User: What is the target, and where does the binder sit on it?

Model: It is a ubiquitin thioesterase from the nematode class Chromadorea, possibly just one domain of the protein. The site is a stretch of helices and adjoining loops, mixing hydrophobic side chains with many acidic ones.

User: Here is the target: MSKPTEAKEIPKGNENDQLYSTDEQVDQQLTTNGAALIEQINKQKKEIEDEVRKEQALVAQKESISVLLNEYDRDKSAEYYQKSEELAKVYSFLRRIRGDGCCFYRALLCAQLEYILKDTEELARFTKVCKEWRQRLIKLGFPEFTTNDFCDWFDELLDSIAAGQYNENLLIEALNEEGRSNYYVTFFRLITSGYLRENAADYEGFIDGGRTMEQFCQCEIEPMFKDCDHLAIIALTNAIGVSIRIEYMDRTAALHHGWFYDFLVDKKLPRHFFLYRPGHYDIIYKT

And the starting design, a 91-residue minibinder: RRERRDAFREFLEELKEEAKNSGNRKVVGKAVEAMAAALESQLEEFEERRDDDDDDDDDEKDYRHFFFQLLQMLYYFERFIRSADEAARRR

Co-folded model of the target and the binder:
């Protein structure tokens, strides 16, 4: 495209201008991406260092659901207090999860692992699904070396459970070790991303108009310490074949979803239950 | 564990060689140098932790935590190298 307002000293045209401009645009994008990647690496390192200094457990001990009645004032927060009373009629226990942006992934991980300790059929099903994800991720072009290592860690966990090497206490201890817990959470983030990328045609309409599914996953799903949104919940539940219910302790969310919402896979009833409050998820238990 | 550290180092050297031979080295060379230096610094810290007595459970947990950090950084580096290779193939 030439501009007639330019001085006569403007070169007559370089037949390679468009080709060189395309190469320069690609090169400039790679330089910009490299700088952004370095910044993301530094942010990740800082977030991990800050996490190590936090005193809140990654996965707390179970406590009575009745603790919710102590958190809301009957007079000043009547609607939330009423919800707490309703929850106490249905649920017995609460388990708090560290609010570090990974809490939904870690909460669902914990709930599912607890379940397969007690259910041999579900252990076999879940193990098959998780092991199949390795090949699916590689076919999608995920980085092979690092993806294989995350899959190895998760496979070793599942194999150890199948070998009878875990009880509930040992599982919770493992999920409270920062390195192991984060390895397993990363696996859940990778398969969430994999599911969305395999099903991009179904879900692209829910992403900001300026991002592809791959860009969305690279920026919002795969990085640690990024909050889980509604799309990620749909993807992860489908990726592992597990139905869940989320109880909303938040008026804004309740206006959009009601005071609970079921994420159903294959029309099966919810197996795991979570309490949402703005910014984090905790596990709740009927028994 | 020792096998995973050796595999990590070997793969990092493969990625550095791949980046060196990229058709985009002129444009991305500074970014590649910075990322490789960051990974090498983390790897050196990781290897220095091996000089301590490692019978302690806390040392084993610290080892896994630092190795997780390294793996995350390597993931981002690997993604960048793949993007550069794709761009080179288009030329």
């Amino acid at each position: 495209m030439s501009k007639p307002t330019e001085a006569k000293e403007i070169p007559k045209g370089n037949e390679n201008d468009q080709l060189y401009s395309t190469d320069e645009q690609v090169d400039q994008q790679l330089t910009t991406n490299g700088a952004a990647l370095i910044e993301q690496i530094n942010k990740q390192k800082k977030e991990i260092e800050d996490e190590v200094r936090k005193e809140q457990a990654l996965v707390a001990q179970k406590e009575s659901i009745s603790v919710l009645l102590n958190e809301y004032d009957r007079d000043k927060s009547a609607e939330y207090y009423q919800k707490s009373e309703e929850l106490a009629k249905v649920y017995s226990f609460l388990r708090r999860i560290r609010g570090d942006g990974c809490c939904f992934y870690r909460a669902l991980l914990c709930a599912q692992l607890e379940y397969i300790l007690k259910d041999t059929e579900e252990l076999a099903r879940f193990t098959k699904v998780c092991k199949e994800w390795r090949q699916r991720l590689i076919k999608l072009g995920f980085p092979e070396f690092t993806t294989n290592d995350f899959c190895d860690w998760f496979d070793e966990l599942l194999d150890s459970i199948a070998a009878g090497q875990y009880n509930e206490n040992l599982l919770i201890e493992a999920l409270n070790e920062e390195g192991r817990s984060n390895y397993y959470v990363t696996f859940f983030r990778l398969i969430t991303s994999g599911y969305l990328r395999e099903n991009a045609a179904d879900y692209e309409g829910f992403i900001d108009g300026g991002r592809t599914m791959e860009q969305f996953c690279q920026c919002e799903i795969e990085p640690m310490f990024k909050d889980c949104d509604h799309l990620a919940i749909i993807a992860l539940t489908n990726a592992i074949g597990v139905s869940i219910r989320i109880e909303y302790m938040d008026r804004t969310a309740a206006l959009h979803h009601g005071w609970f919402y079921d994420f159903l896979v294959d029309k099966k009833l919810p197996r795991h239950f979570f309490l949402y409050r703005p910014g984090h998820y905790d596990i709740i238990y009927k028994t | 564990r020792r096998e995973r550290r050796d595999a990590f180092r070997e793969f990092l050297e493969e990625l550095k060689e791949e980046a060196k031979n990229s058709g985009n080295r002129k444009v991305v060379g500074k970014a590649v140098e910075a990322m490789a230096a960051a990974l090498e610094s983390q790897l050196e810290e990781f290897e220095e932790r091996r000089d301590d007595d490692d019978d302690d459970d806390d040392d084993e947990k610290d080892y896994r935590h630092f190795f997780f950090q390294l793996l995350q950084m390597l993931y981002y580096f690997e993604r960048f190298i793949r993007s550069a290779d794709e761009a080179a193939r288009r030329r």

How do they fit together?

Model: All structures and binding outcomes here are computed, with no experiment behind them. The binder's third helix makes most of the contacts, its second lies along the target's Asp27 to Lys45, and its first reaches the target's Phe145 and Asp149. Each step is compared with the template, the best design so far.

User: What does arginine in place of the binder's Phe11 do?

Model: It is predicted to improve binding greatly, and this design becomes the template. Both side chains pack against the target's Phe145. Elsewhere, the binder's His65 and Gln69 gain hydrogen bonds to the target's backbone, while its Glu78 loses hydrogen bonding. A positive charge may suit this acidic neighborhood, though the arginine forms no salt bridge.

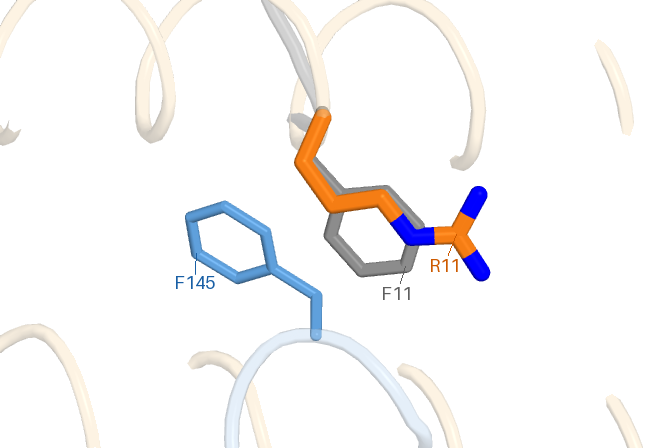
Arginine in place of Phe11 beside the target's Phe145, with the old side chain gray, the new one orange and target residues blue. These views use one predicted model apiece and draw its polar contacts as dashes; the description keeps to bonds found in a majority of the models.

User: And tryptophan in place of Tyr75, in the third helix?

Model: That is predicted to impair binding severely. Tryptophan keeps tyrosine's contacts with the target's Phe142, Pro143, Thr146 and Leu190, but loses both packing and a hydrogen bond with Glu222. The larger ring system may fit this pocket poorly.

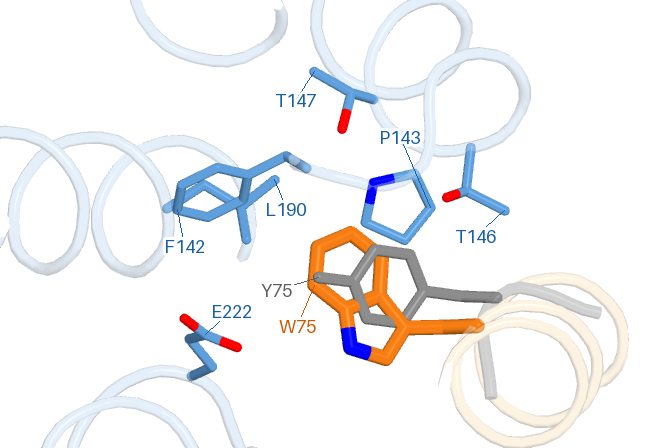
Tryptophan in place of Tyr75, among the target's Phe142, Pro143, Thr146, Leu190 and Glu222.

User: What about methionine in place of Arg11?

Model: The change is predicted to impair binding sharply. Methionine still touches the target's Phe145, but the backbone hydrogen bonds made by the binder's His65 and Gln69 disappear. Since it is long and flexible like arginine, the missing charge is a plausible cause.

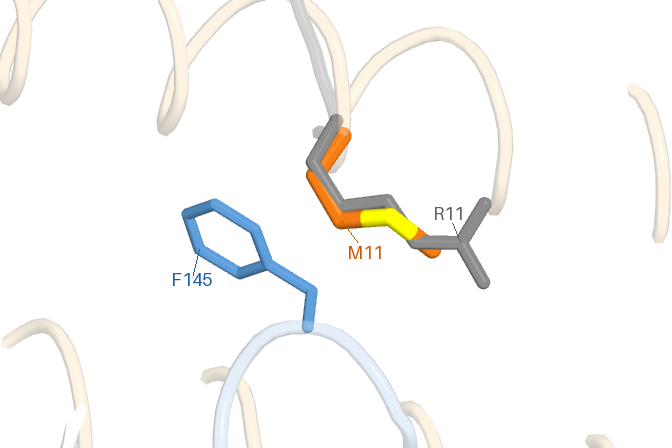
Methionine in place of Arg11, next to the target's Phe145.

User: Suppose one step puts isoleucine in place of Arg11, phenylalanine in place of Ala31 and histidine in place of Arg64?

Model: Together they are predicted to impair binding greatly. Isoleucine stays on the target's Phe145, and phenylalanine spreads from its Gly34 onto Thr31 and Ala35. Histidine keeps the target's Trp153 and reaches Gly179, but gives up Arg180 and the salt bridge to Glu177. Losing either arginine could matter, and the causes cannot be separated.

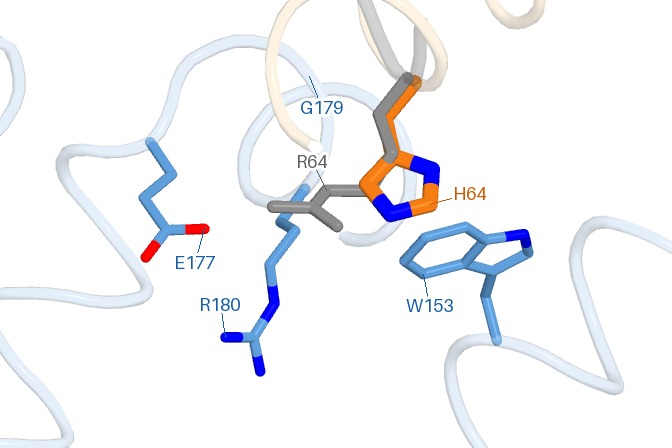
Histidine in place of Arg64, with the target's Trp153, Glu177, Gly179 and Arg180.

User: How does lysine in place of Glu78 fare?

Model: It is predicted to impair binding severely, and the binder no longer has a reliable modelled position. Glutamate rests on the target's Pro143, where the helix containing Phe145 begins. Negative charge often suits the start of a helix, so reversing it may be the problem.

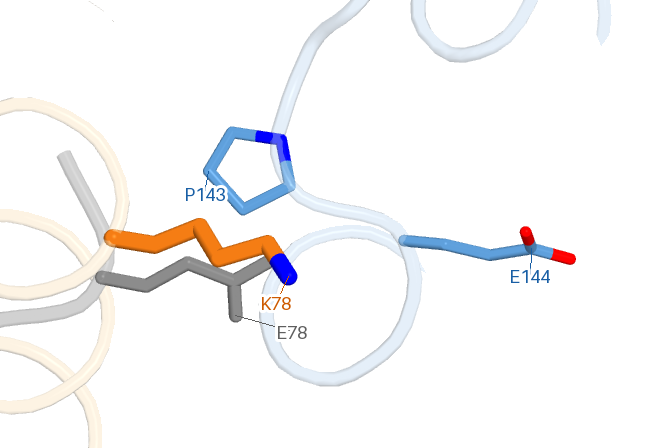
Lysine in place of Glu78, near the target's Pro143 and Glu144.

User: And glutamine in place of Arg4?

Model: Predicted binding is about the same, so the template stays. Arginine forms a salt bridge with the target's Asp149, while glutamine makes no lasting contact. That bridge appears dispensable.

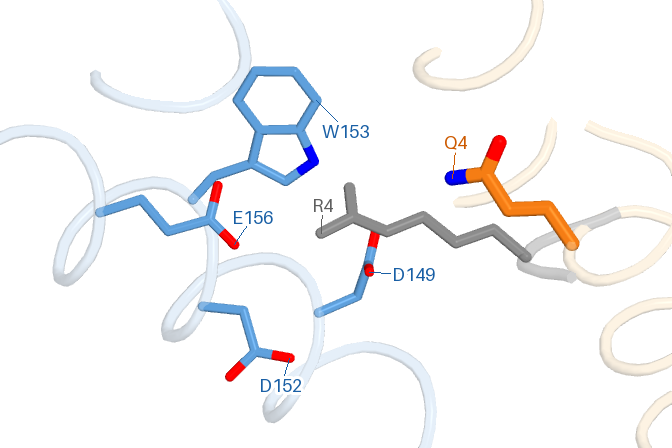
Glutamine in place of Arg4, with the target's Asp149, Asp152, Trp153 and Glu156.

User: What happens with glutamate in place of Arg11 and valine in place of His65?

Model: The pair is predicted to impair binding. Glutamate still packs on the target's Phe145, but with the opposite charge. Valine cannot make histidine's hydrogen bond to the backbone of the target's Ile48, and touches Val52 and Glu178 instead. Either change could be responsible.

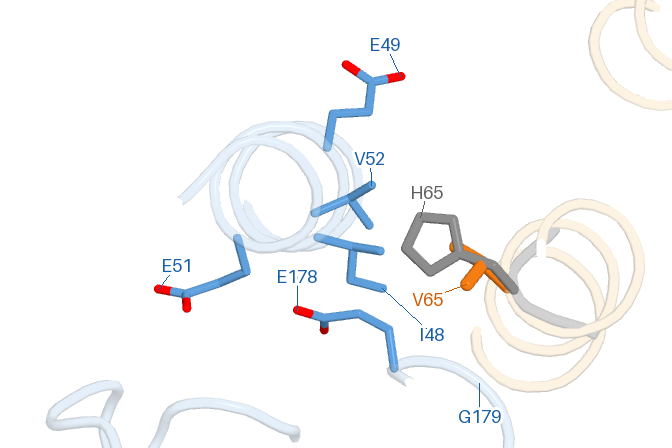
Valine in place of His65, with the target's Ile48, Val52 and Glu178.

User: What about serine in place of Arg25, phenylalanine in place of Tyr75 and asparagine in place of Tyr76?

Model: This step is predicted to impair binding greatly. Serine adds a hydrogen bond to the target's Asp27, where arginine had no stable partner. Phenylalanine keeps most of the pocket contacts but loses the target's Glu222. Asparagine retains only the target's Ile41, dropping Gln44, Pro223 and a bond to the Glu222 backbone. A small polar residue may cover that patch poorly, but no change is tested alone.

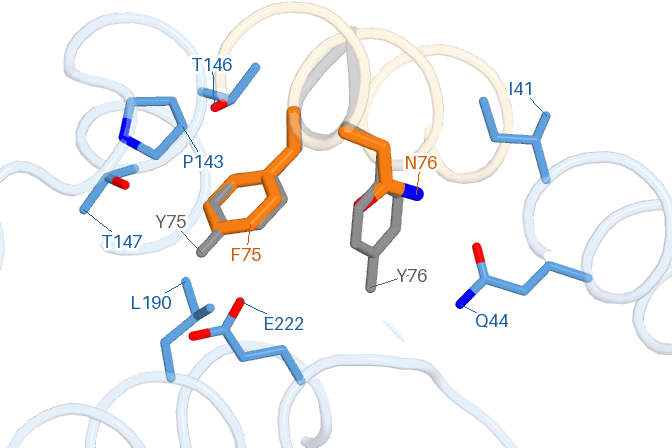
Phenylalanine in place of Tyr75 and asparagine in place of Tyr76, with the target's Ile41, Gln44, Pro143, Leu190 and Glu222.

User: And aspartate in place of Glu78?

Model: It leaves predicted binding essentially unchanged and is not kept. The shorter acid still packs on the target's Pro143. Set beside the lysine result, this suggests that charge matters more here than length.

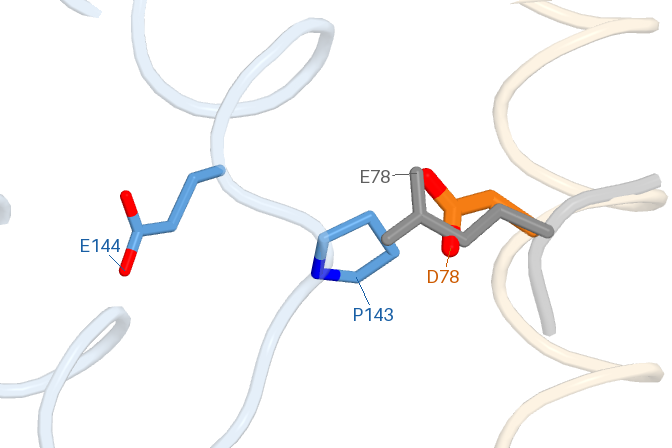
Aspartate in place of Glu78, near the target's Pro143 and Glu144.

User: What about histidine in place of Arg4 with tyrosine in place of Asn24?

Model: The prediction hardly moves, and the template stands. The salt bridge to the target's Asp149 goes, as does asparagine's faint contact with its Leu30. Neither new residue finds a steady partner, so both positions seem peripheral.

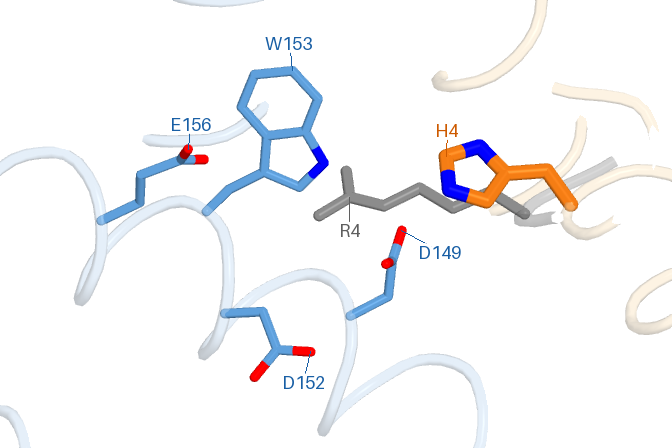
Histidine in place of Arg4, with the target's Asp149, Asp152, Trp153 and Glu156.

User: And isoleucine in place of Ala7?

Model: There is no real difference in predicted binding, so alanine stays. Both residues pack on the target's Phe145, and contacts along the binder's third helix are reshuffled. The extra bulk seems tolerated without being useful.

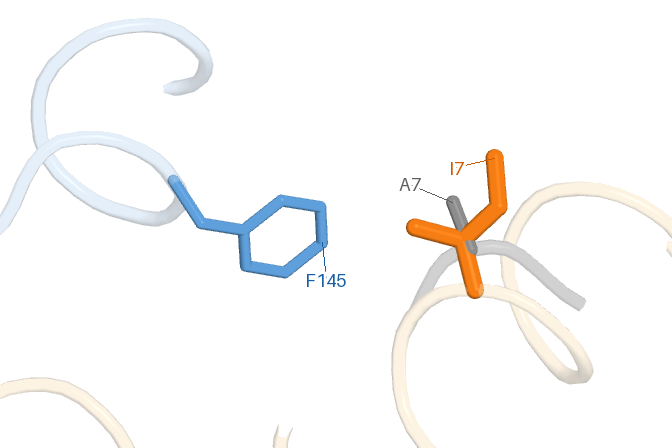
Isoleucine in place of Ala7, beside the target's Phe145.

User: What comes of histidine in place of Arg4, isoleucine in place of Val28 and tryptophan in place of Phe68?

Model: The combination is predicted to improve binding, and all three changes enter the template. Histidine again forgoes the bridge to the target's Asp149, and isoleucine packs on its Leu30 as valine did. Tryptophan keeps the target's Ile48, Asn182, Tyr183 and Met224, trades Phe150 for Phe225, and adds hydrogen bonding to Thr186 and the Asn182 backbone. Its ring NH offers a donor that phenylalanine lacks, making it the likeliest contributor, though it is not isolated.

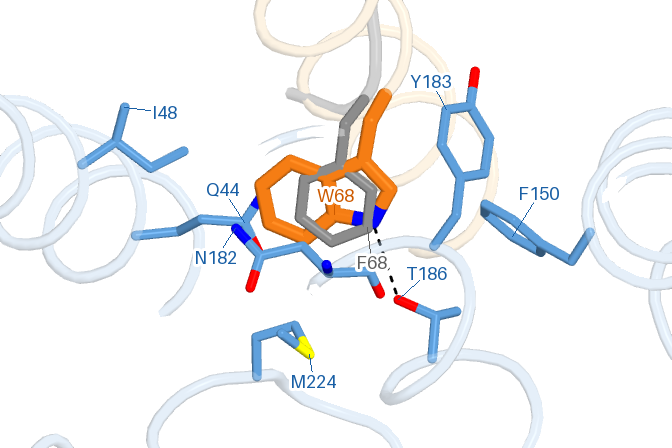
Tryptophan in place of Phe68, among the target's Ile48, Phe150, Asn182, Tyr183, Thr186 and Met224.

User: What about glutamine in place of Leu74 and serine in place of Tyr75?

Model: They are predicted to impair binding severely, leaving no dependable model of the complex. Leucine packs on the target's Phe145 and Thr146, while tyrosine fills the pocket lined by its Phe142, Phe150 and Leu190. Making both polar, and one much smaller, probably strips away central hydrophobic packing.

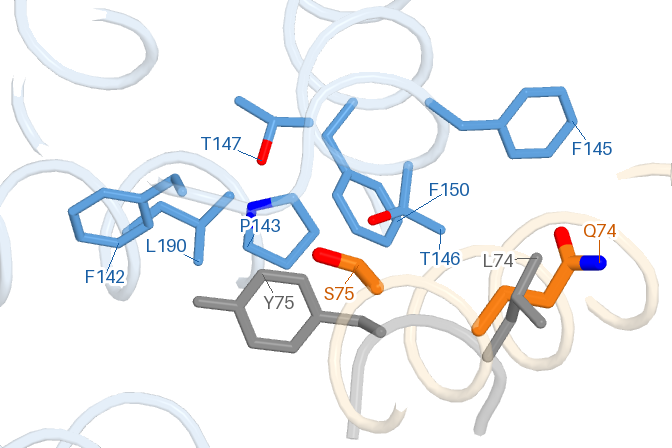
Glutamine in place of Leu74 and serine in place of Tyr75, laid onto the template's pose near the target's Phe142, Phe145, Thr146, Phe150 and Leu190.

User: And lysine in place of Arg11 with phenylalanine in place of Met73?

Model: Predicted binding holds about level, and neither is adopted. Lysine packs on the target's Phe145 as arginine does, consistent with a preference for positive charge there. Phenylalanine extends methionine's contact with the target's Ile41 to Gln44 and Lys45, with no net benefit for the pair.

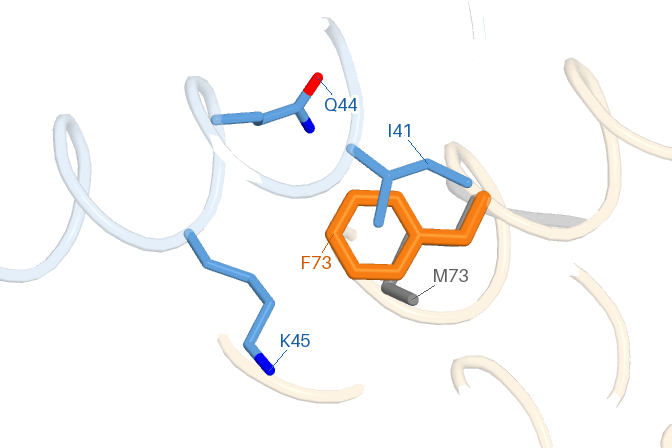
Phenylalanine in place of Met73, with the target's Ile41, Gln44 and Lys45.

User: What does serine in place of Phe67 do?

Model: It has little effect on predicted binding, so the template is unchanged. The ring only grazes the target's Asp149 and Tyr183, while serine hydrogen bonds to Tyr183. This phenylalanine apparently contributes little to the interface.

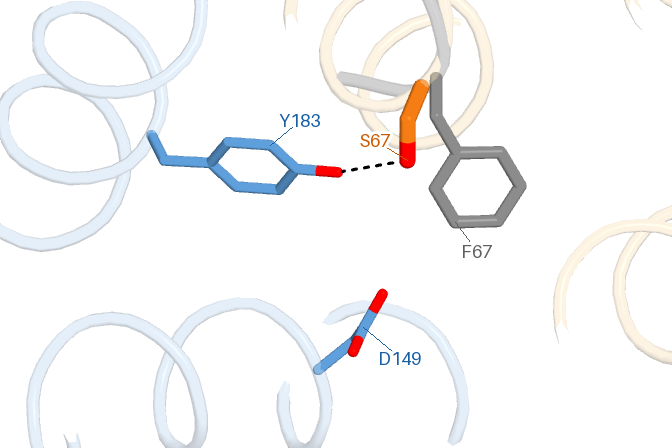
Serine in place of Phe67, near the target's Asp149 and Tyr183.

User: How about phenylalanine in place of Tyr75 and isoleucine in place of Tyr76?

Model: This pair is predicted to improve binding and gives the new template. Phenylalanine keeps all of tyrosine's packing partners, losing only the hydrogen bond to the target's Glu222. Isoleucine gives up tyrosine's contacts around the target's Gln44 and Pro223 to pack on Leu37 and Ile41, a natural match for an aliphatic side chain. The binder's Gln72 also gains a hydrogen bond to the target's Glu222 backbone. Phe75 appeared in an unfavorable step too, so its companions probably made the difference there.

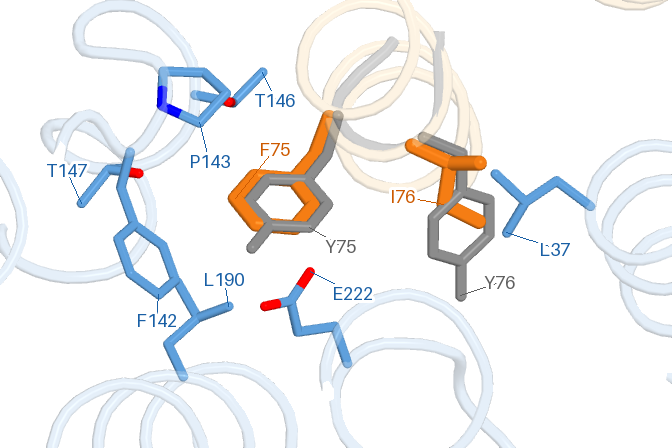
Phenylalanine in place of Tyr75 and isoleucine in place of Tyr76, with the target's Leu37, Phe142, Pro143, Leu190 and Glu222.

User: And isoleucine in place of Gln72, lysine in place of Arg82 and leucine in place of Ala84?

Model: These are predicted to impair binding greatly. Isoleucine only brushes the target's Gln44 and Met224 and cannot make glutamine's bond to the Glu222 backbone. Lysine touches the target's Gly141 but loses arginine's hydrogen bond to its backbone, while leucine packs more fully on its Leu30. The lost hydrogen bonds may explain the result, though the blame cannot be assigned to one change.

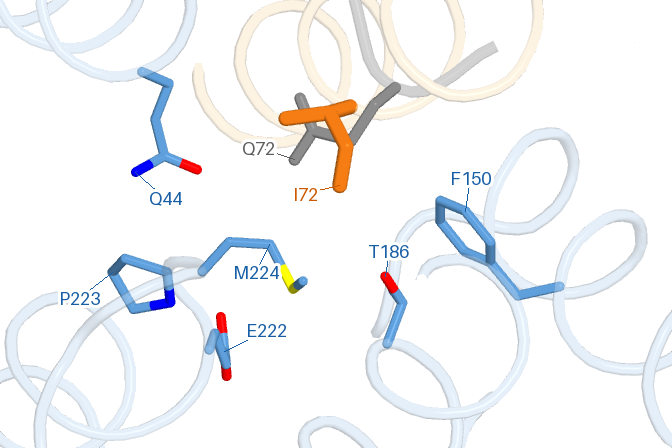
Isoleucine in place of Gln72, with the target's Gln44, Phe150, Thr186, Glu222 and Met224.

User: Which design is best overall?

Model: The current template, carrying His4, Arg11, Ile28, Trp68, Phe75 and Ile76. It is predicted to bind far better than the starting design, with a confidently modelled interface.

Its sequence is: RREHRDAFRERLEELKEEAKNSGNRKVIGKAVEAMAAALESQLEEFEERRDDDDDDDDDEKDYRHFFWQLLQMLFIFERFIRSADEAARRR

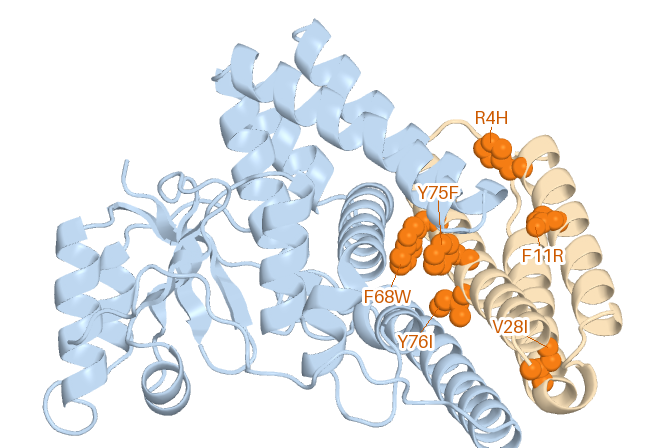
The whole final complex, with the target pale blue, the binder pale orange and side chains that differ from the start as orange spheres.

User: So what does this target want from a binder?

Model: The predictions favor a hydrophobic face on the binder's third helix. That means tryptophan at 68, packing on the target's Tyr183 and Met224 and bonding to Thr186; leucines at 71 and 74 against its Phe145 and Thr146; phenylalanine or tyrosine at 75 in its Phe142 and Leu190 pocket; and isoleucine at 76 on its Leu37 and Ile41. Much of this rests on combined changes, and Leu71 on contacts alone.

Around that face, they favor a positive residue at binder position 11 and an acid at 78. The binder's Arg64, Gln72 and Arg82 seem worth keeping for their polar links to the target's Glu177 and the backbone of Glu222 and Gly141. Binder positions 4, 7, 24 and 67 appear tolerant.

They disfavor hydrophobic residues at 11, lysine at 78, tryptophan at 75 and, less certainly, polar replacements such as glutamine, serine and asparagine at 74, 75 and 76.